Biochemist: The target is an ester cyclase from Bacteroidota.

Target sequence: MAQHPASATAPTDLPAPVSAELAGTVSSVKSPKEIVKDFLSQVRSGLYPEKAGAYMADTVLAHQINSENPVTVRRTPANYTAHVREFLTLFGRFEFEITELLAEDDKVYARWIQKGIHQSAIDNYEPTGLPLIEFTSAVYRVEKEKIVEYWIQSDRQGMDEQLKKNAVLASGK

Starting minibinder: RRRKAPMTADVRDMAEQVAEALVANARKTGLGGLSAEELYERARKRNFEVMPEFDEDEFLEILEEAKR

Co-folded model of the target and the binder:
């Protein structure tokens, strides 16, 4: 005689949906994608540089992934606030547009465009008041609702070519 | 001469990390003989996200130390 033991005697085999109380706790937790989106739109955008600590761990490994000179630096919320304020000095109140935002597990790929004005000396280039456009991509790693690490690459050749071209334009016109 | 505030301790620590990497990379590629100023000229384009935060005079001092 065949037996049909459909008993749920293994509660650890099939996790049940959490209760509404636990779901409320889950709904208050921001995903890695939301953390990075808010960080970029609120802090890196130049709107609220002082809010860096809301999104960054106390120490963040910032990998500058340039093949000719790879470097990892330690960012803190305070030195990241200063970093964004330096960009505001160099480029003025720049436009900031996230053009890609993709997430998988604890990593988030972002790409953005920064459009500003050359307001302060950059390297040996005197300010021209002409537009400067930066394309940047990065992968952020998020733990416990904080950025802990990122790999960043900007279009450095494009920026250098713009600085050169603008310097010629400013001297002739 | 830029009127930029002196680098904070955190920013100086980053500058030291960058300078050490620049010198090490230069030595590995046969450019260990470049002056601190020549290394600086090459570096500022390559590490744009970080280099603008560094005061030039302080960074050159840090590079001189790293070359030693």
């Amino acid at each position: 005689m065949a037996q049909h033991p459909a008993s749920a005697t293994a509660p650890t085999d099939l996790p049940a949906p959490v209760s509404a109380e636990l779901a409320g706790t889950v709904s208050s937790v921001k995903s890695p994608k939301e953390i990075v989106k808010d960080f970029l739109s609120q802090v890196r955008s130049g709107l609220y540089p002082e809010k860096a600590g809301a999104y960054m761990a106390d120490t963040v490994l910032a990998h500058q992934i340039n093949s000719e000179n790879p470097v990892t630096v330690r960012r803190t919320p305070a030195n990241y606030t200063a970093h964004v304020r330096e960009f505001l000095t160099l480029f003025g109140r720049f436009e900031f547009e996230i053009t890609e935002l993709l997430a998988e597990d604890d990593k988030v790929y972002a790409r953005w465009i920064q459009k500003g004005i050359h307001q302060s000396a950059i390297d040996n280039y005197e300010p021209t008041g002409l537009p400067l456009i930066e394309f940047t991509s990065a992968v952020y790693r998020v733990e416990k609702e904080k950025i802990v690490e990122y790999w960043i690459q900007s279009d450095r050749q494009g920026m250098d070519e713009q600085l050169k071209k603008n310097a010629v334009l400013a001297s002739g016109k | 001469r830029r009127r930029k505030a002196p680098m904070t301790a955190d920013v100086r620590d980053m500058a030291e990390q960058v300078a050490e990497a620049l010198v090490a990379n230069a030595r590995k590629t046969g450019l260990g003989g470049l002056s601190a100023e020549e290394l600086y000229e090459r570096a500022r384009k390559r590490n744009f996200e970080v280099m603008p935060e560094f005061d030039e005079d302080e960074f050159l001092e840090i590079l001189e130390e790293a070359k030693r």

Structural biologist: All structures and binding outcomes here are computed, not measured in an assay.

Biochemist: True or false: F48N+E53K in the binder weakens predicted binding.

Structural biologist: True. In the parent, the best design so far, F48 rests against target F87 and F91, and E53 forms a salt bridge with target R75. The candidate cannot be placed reliably; losing an aromatic ring and reversing that charge could both hurt.

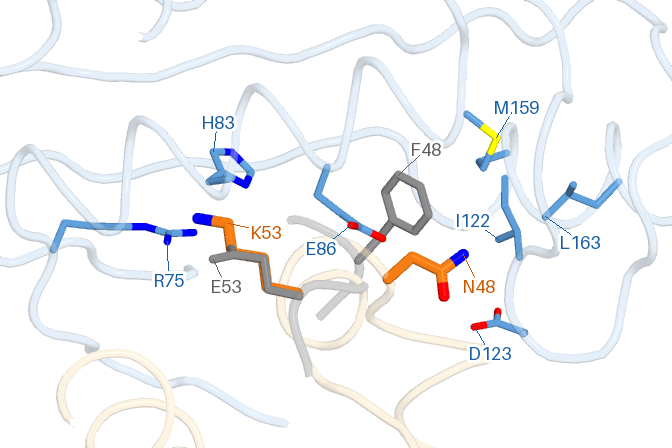
F48N+E53K on the parent's pose near target R75, H83 and I122, with old side chains gray, new ones orange and target residues blue. Throughout, dashed lines are the polar contacts of just the one model drawn; only those that persist from model to model count as bonds in the text.

Biochemist: With R46N+V50E+E53Q, would the binder hold on more firmly?

Structural biologist: No, about as firmly, by prediction. The pose shifts: E50 takes over the salt bridge to target R75, Q53 moves toward target L90 and I122, and position 46 loses its backbone hydrogen bonds. Gains and losses seem to cancel, and the parent stays.

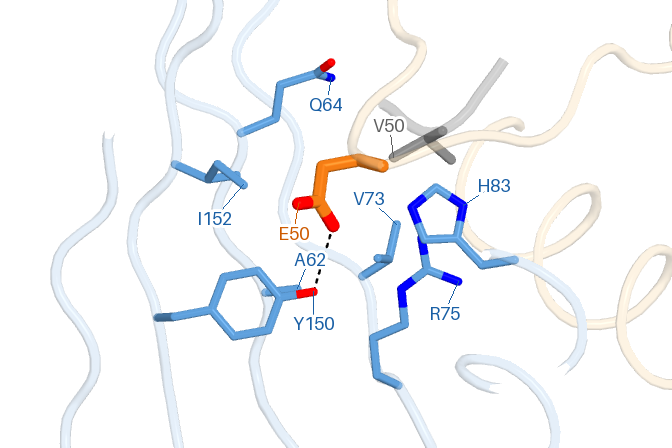
V50E beside target Q64, R75 and Y150.

Biochemist: Does L22E+R46K+N47K strengthen binding?

Structural biologist: No, predicted binding weakens, and the pose is uncertain. The parent's L22, R46 and N47 all meet the target loop spanning N66 to N69, which the new charges may suit poorly.

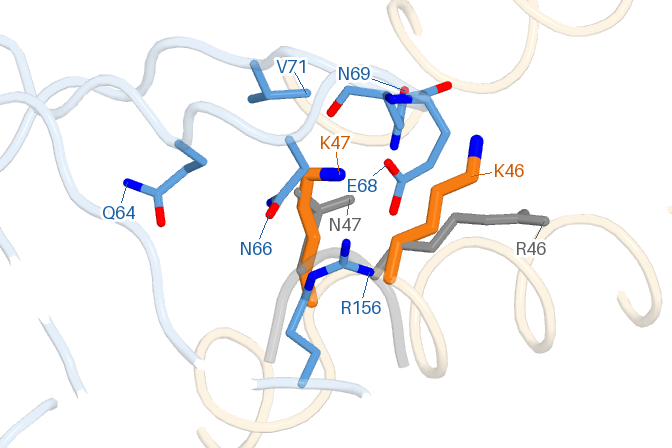
R46K+N47K on the parent's pose, near target N66, E68 and N69.

Biochemist: True or false: R44N+R46H makes a weaker binder.

Structural biologist: True, in the prediction, which finds no dependable pose. Asparagine cannot keep binder R44's salt bridge to target D123, and histidine may fit badly beside target E68.

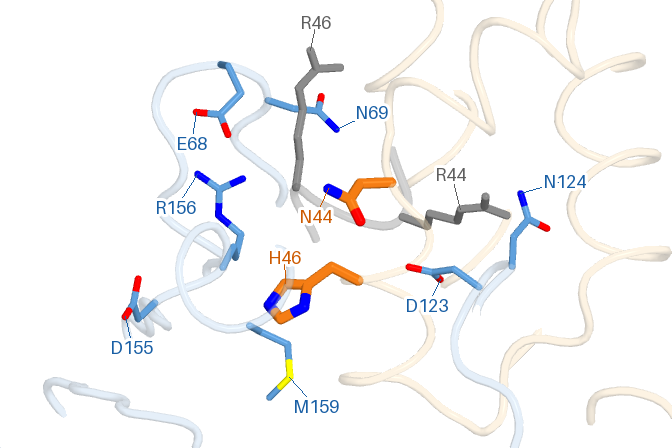
R44N+R46H on the parent's pose, near target E68, D123 and R156.

Biochemist: Would R46Q+E49I+V50F give a firmer hold?

Structural biologist: Yes, a firmer one is predicted, making this the parent. Q46 hydrogen-bonds to target N69, and F50 reaches target F87 and M159, which valine did not. I49 makes no lasting contact, giving up a salt bridge but also removing an acid near target E134. Any of these could contribute.

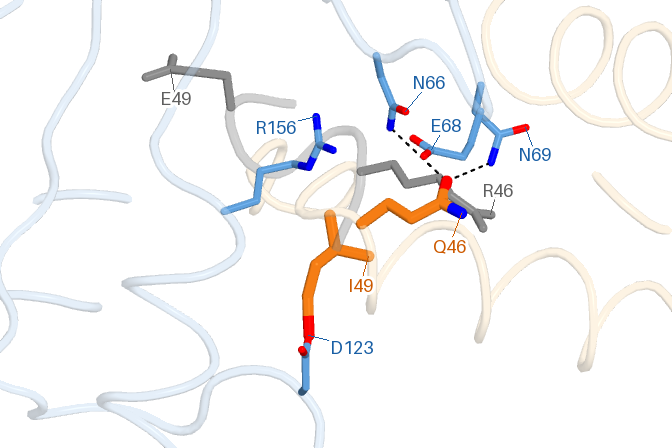
E49I+R46Q, with the old binder laid onto the new pose, near target N69, D123 and R156.

Biochemist: Does M14L+I49F strengthen binding?

Structural biologist: Yes, predicted binding improves, and both are kept. On the first helix, L14 retains methionine's contacts with target V73 and N79. On the third, F49 now nestles against target F87, F91 and M159. Covering that hydrophobic patch is the likelier cause, though neither substitution appears alone.

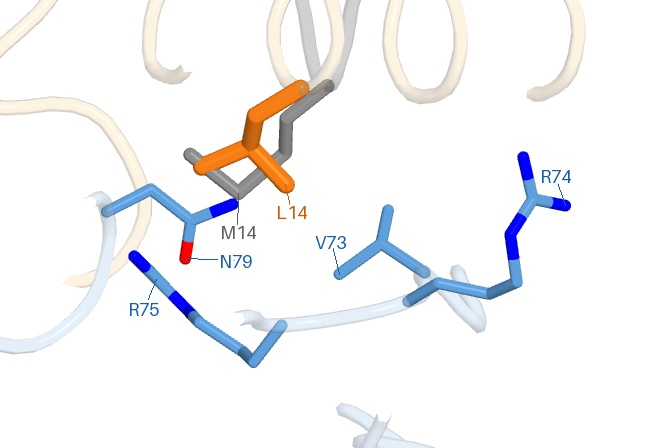
M14L beside target V73, R75 and N79.

Biochemist: True or false: F48R+E53Q weakens binding.

Structural biologist: True, as modelled. R48 keeps phenylalanine's contact with target I122 and adds salt bridges to target D123 and D160, while Q53 trades the salt bridge with target R75 for a hydrogen bond. The contacts don't clearly explain the decline.

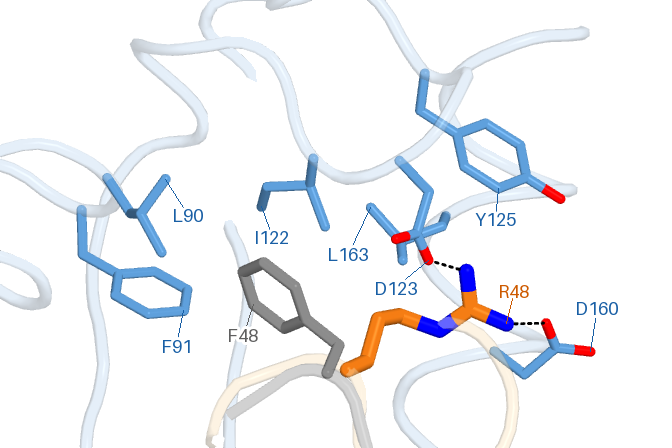
F48R near target I122, D123 and D160.

Biochemist: With V18A+P52S+E53Q, would the grip be firmer?

Structural biologist: Yes, by prediction, and this becomes the parent. Position 18 only grazes the target either way, and S52 makes less contact than proline did. Q53 hydrogen-bonds to target R75 and H83, while F49 gains target L90 and I122. Perhaps removing proline lets the third helix settle better.

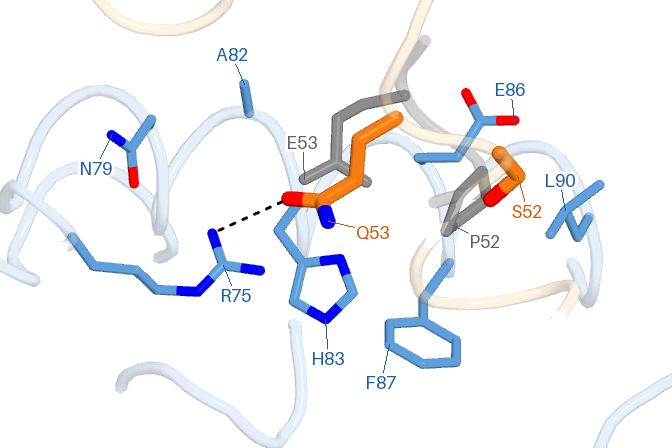
P52S+E53Q near target R75, H83 and E86.

Biochemist: Does D10S+L14V+S52Y strengthen binding?

Structural biologist: No, predicted binding falls sharply, with no trustworthy pose. Shorter side chains may lose D10's contact with target A78 and L14's with target V73, R75 and N79. Tyrosine may also crowd target E86 and L90, which serine only brushes.

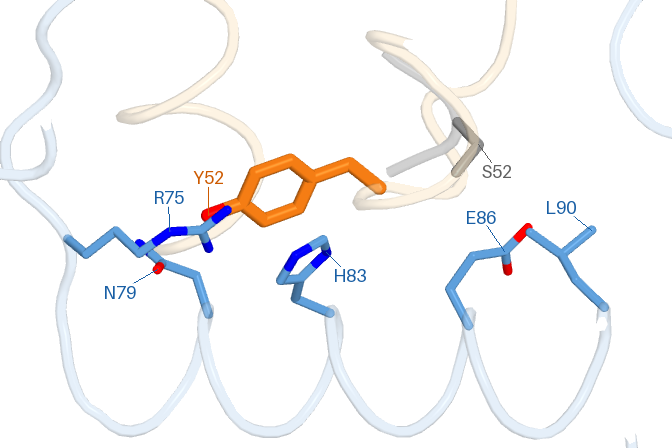
S52Y on the parent's pose, near target H83, E86 and L90.

Biochemist: True or false: D10N+F48Q weakens binding.

Structural biologist: True, greatly, and the predicted placement is unreliable. The parent's F48 lies against target L90, I122 and D123, a partly greasy surface that glutamine probably covers poorly. D10N, beside target A78, may share the blame.

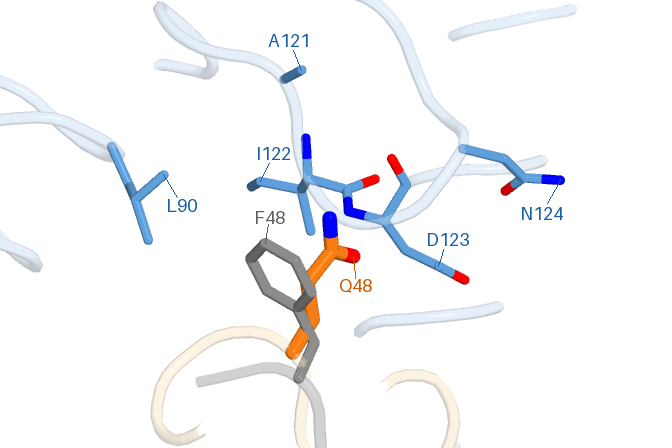
F48Q on the parent's pose, near target L90, I122 and D123.

Biochemist: Would K28R+N47Q+F48R hold the target more firmly?

Structural biologist: No, the computed hold is similar, so the parent stays. R28 merely skims target P70. Q47 reaches further than asparagine, hydrogen-bonding to the target backbone at Q64 and N69. R48 loses target L90 but pairs with target D123 and D160, possibly an even trade.

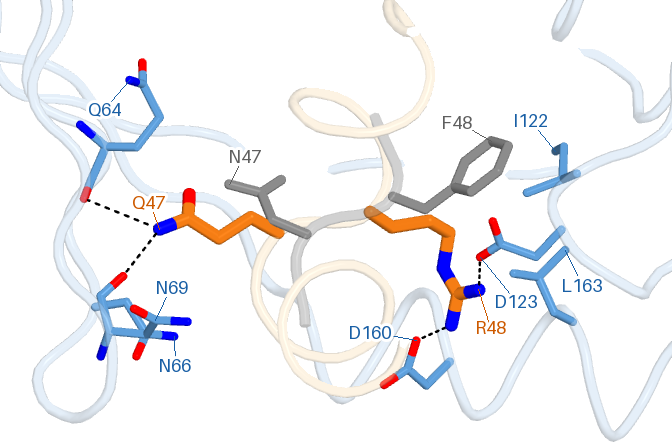
N47Q+F48R near target Q64, N69, D123 and D160.

Biochemist: Does L14M+T29I+F49E strengthen binding?

Structural biologist: No, predicted binding is far weaker, and no pose is convincing. Methionine served at 14 earlier, and T29 makes no lasting contact, so I suspect F49E. It puts a charge where the ring meets target F87, L90, F91, I122 and M159. The starting binder also has E49, but there F48 covers target F87 and F91.

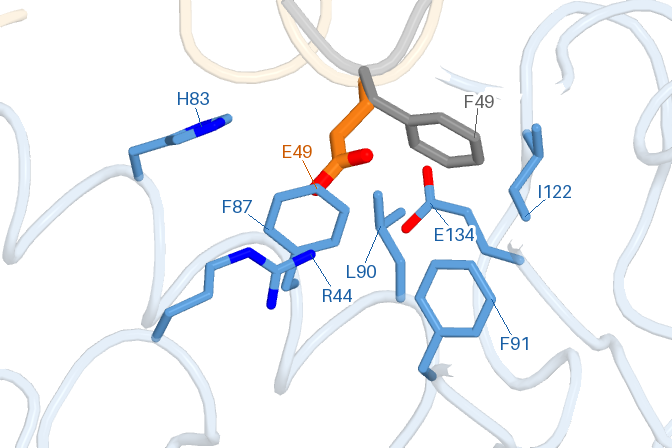
F49E on the parent's pose, near target F87, F91 and E134.

Biochemist: True or false: L14R+R44K+Q46L weakens binding.

Structural biologist: True, by a wide predicted margin, leaving the pose in doubt. Arginine at 14 would sit near positively charged target R75, and leucine cannot make Q46's side-chain hydrogen bond to target N69. Lysine might still pair with target D123, but the effects can't be separated.

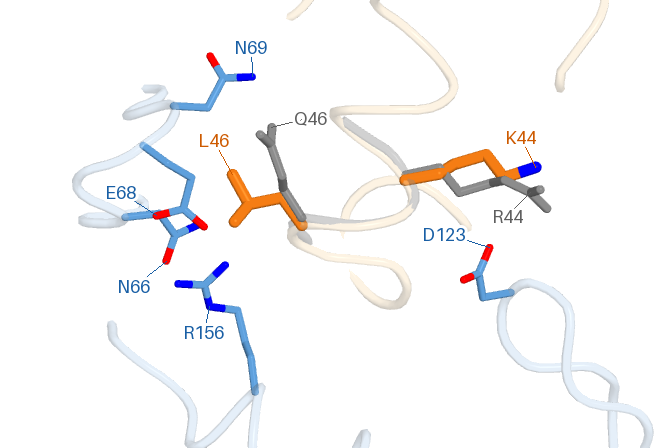
R44K+Q46L on the parent's pose, near target E68, N69 and D123.

Biochemist: With V11I+N47Q, would the hold be firmer?

Structural biologist: No, it is predicted to loosen. Both larger side chains touch more, I11 at target N79 and A82, and Q47 at target Q64, N66 and V71. But F48 and F49 both lose target L90, and Q46 loses target E68, so the added bulk may displace more useful contacts.

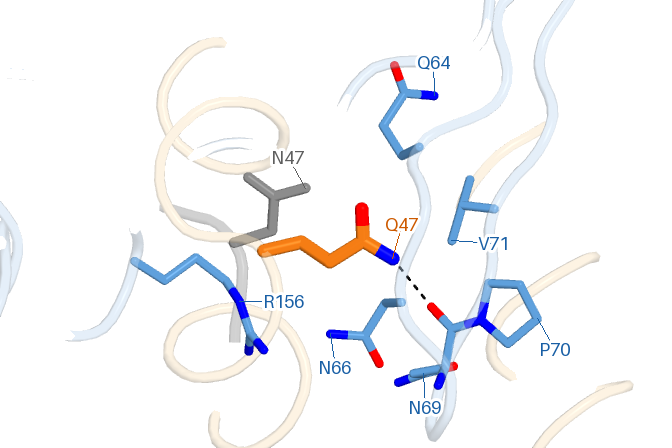
N47Q beside target Q64, N66, N69 and V71.

Biochemist: Does A9P+F48R strengthen binding?

Structural biologist: No, predicted binding stays about the same, and neither is kept. Position 9 has no steady contact before or after. R48 again exchanges target L90 for target L163 and salt bridges to D123 and D160, suggesting that arginine is tolerated here without adding anything overall.

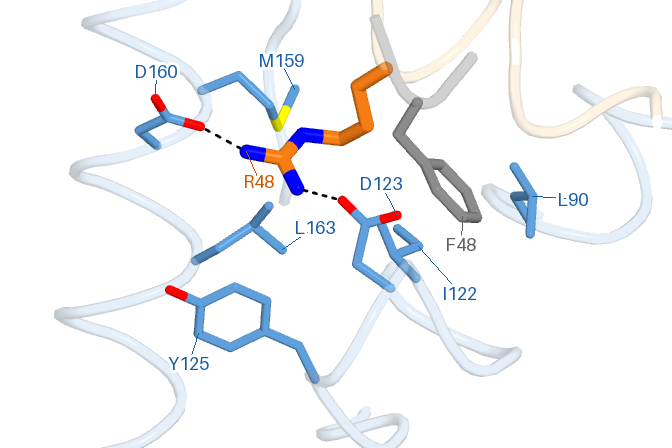
F48R near target L90, D123, D160 and L163.

Biochemist: Which design comes out best?

Structural biologist: The one carrying M14L+V18A+R46Q+E49F+V50F+P52S+E53Q. It is predicted to bind far better than the starting binder, with a confidently modelled interface.

Its sequence: RRRKAPMTADVRDLAEQAAEALVANARKTGLGGLSAEELYERARKQNFFFMSQFDEDEFLEILEEAKR

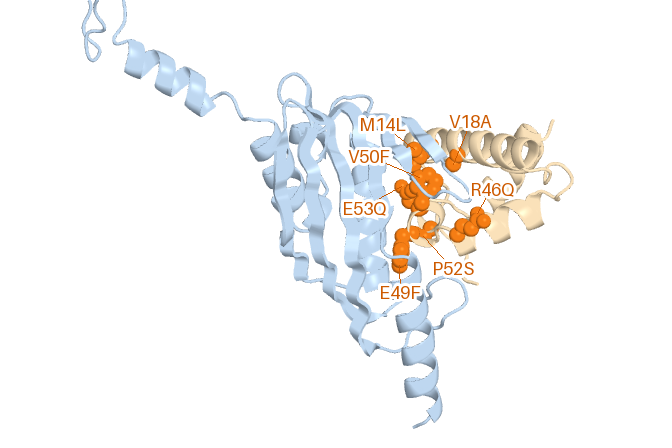
The final complex, target pale blue and binder pale orange, with side chains that differ from the start as orange spheres.

Biochemist: What does this target want from a binder?

Structural biologist: The predictions favor an aromatic cluster on the binder's third helix: F49 against target F87, L90, F91, I122 and M159, F48 against target L90 and I122, and F50 against target Q64, V71 and V73. Arginine can stand in at 48, where target acids are within reach. On the first helix, they favor leucine at 14, against target V73, R75 and N79.

Polar partners surround this core: binder R44 for target D123, Q46 for target N69, and Q53 for target R75 and H83, with a small serine at 52.

The predictions argue against a charge at 14 or 49, a neutral polar residue at 48, tyrosine at 52, and extra bulk at 11 and 47 together. Those cautions are inferences, since every candidate combines substitutions.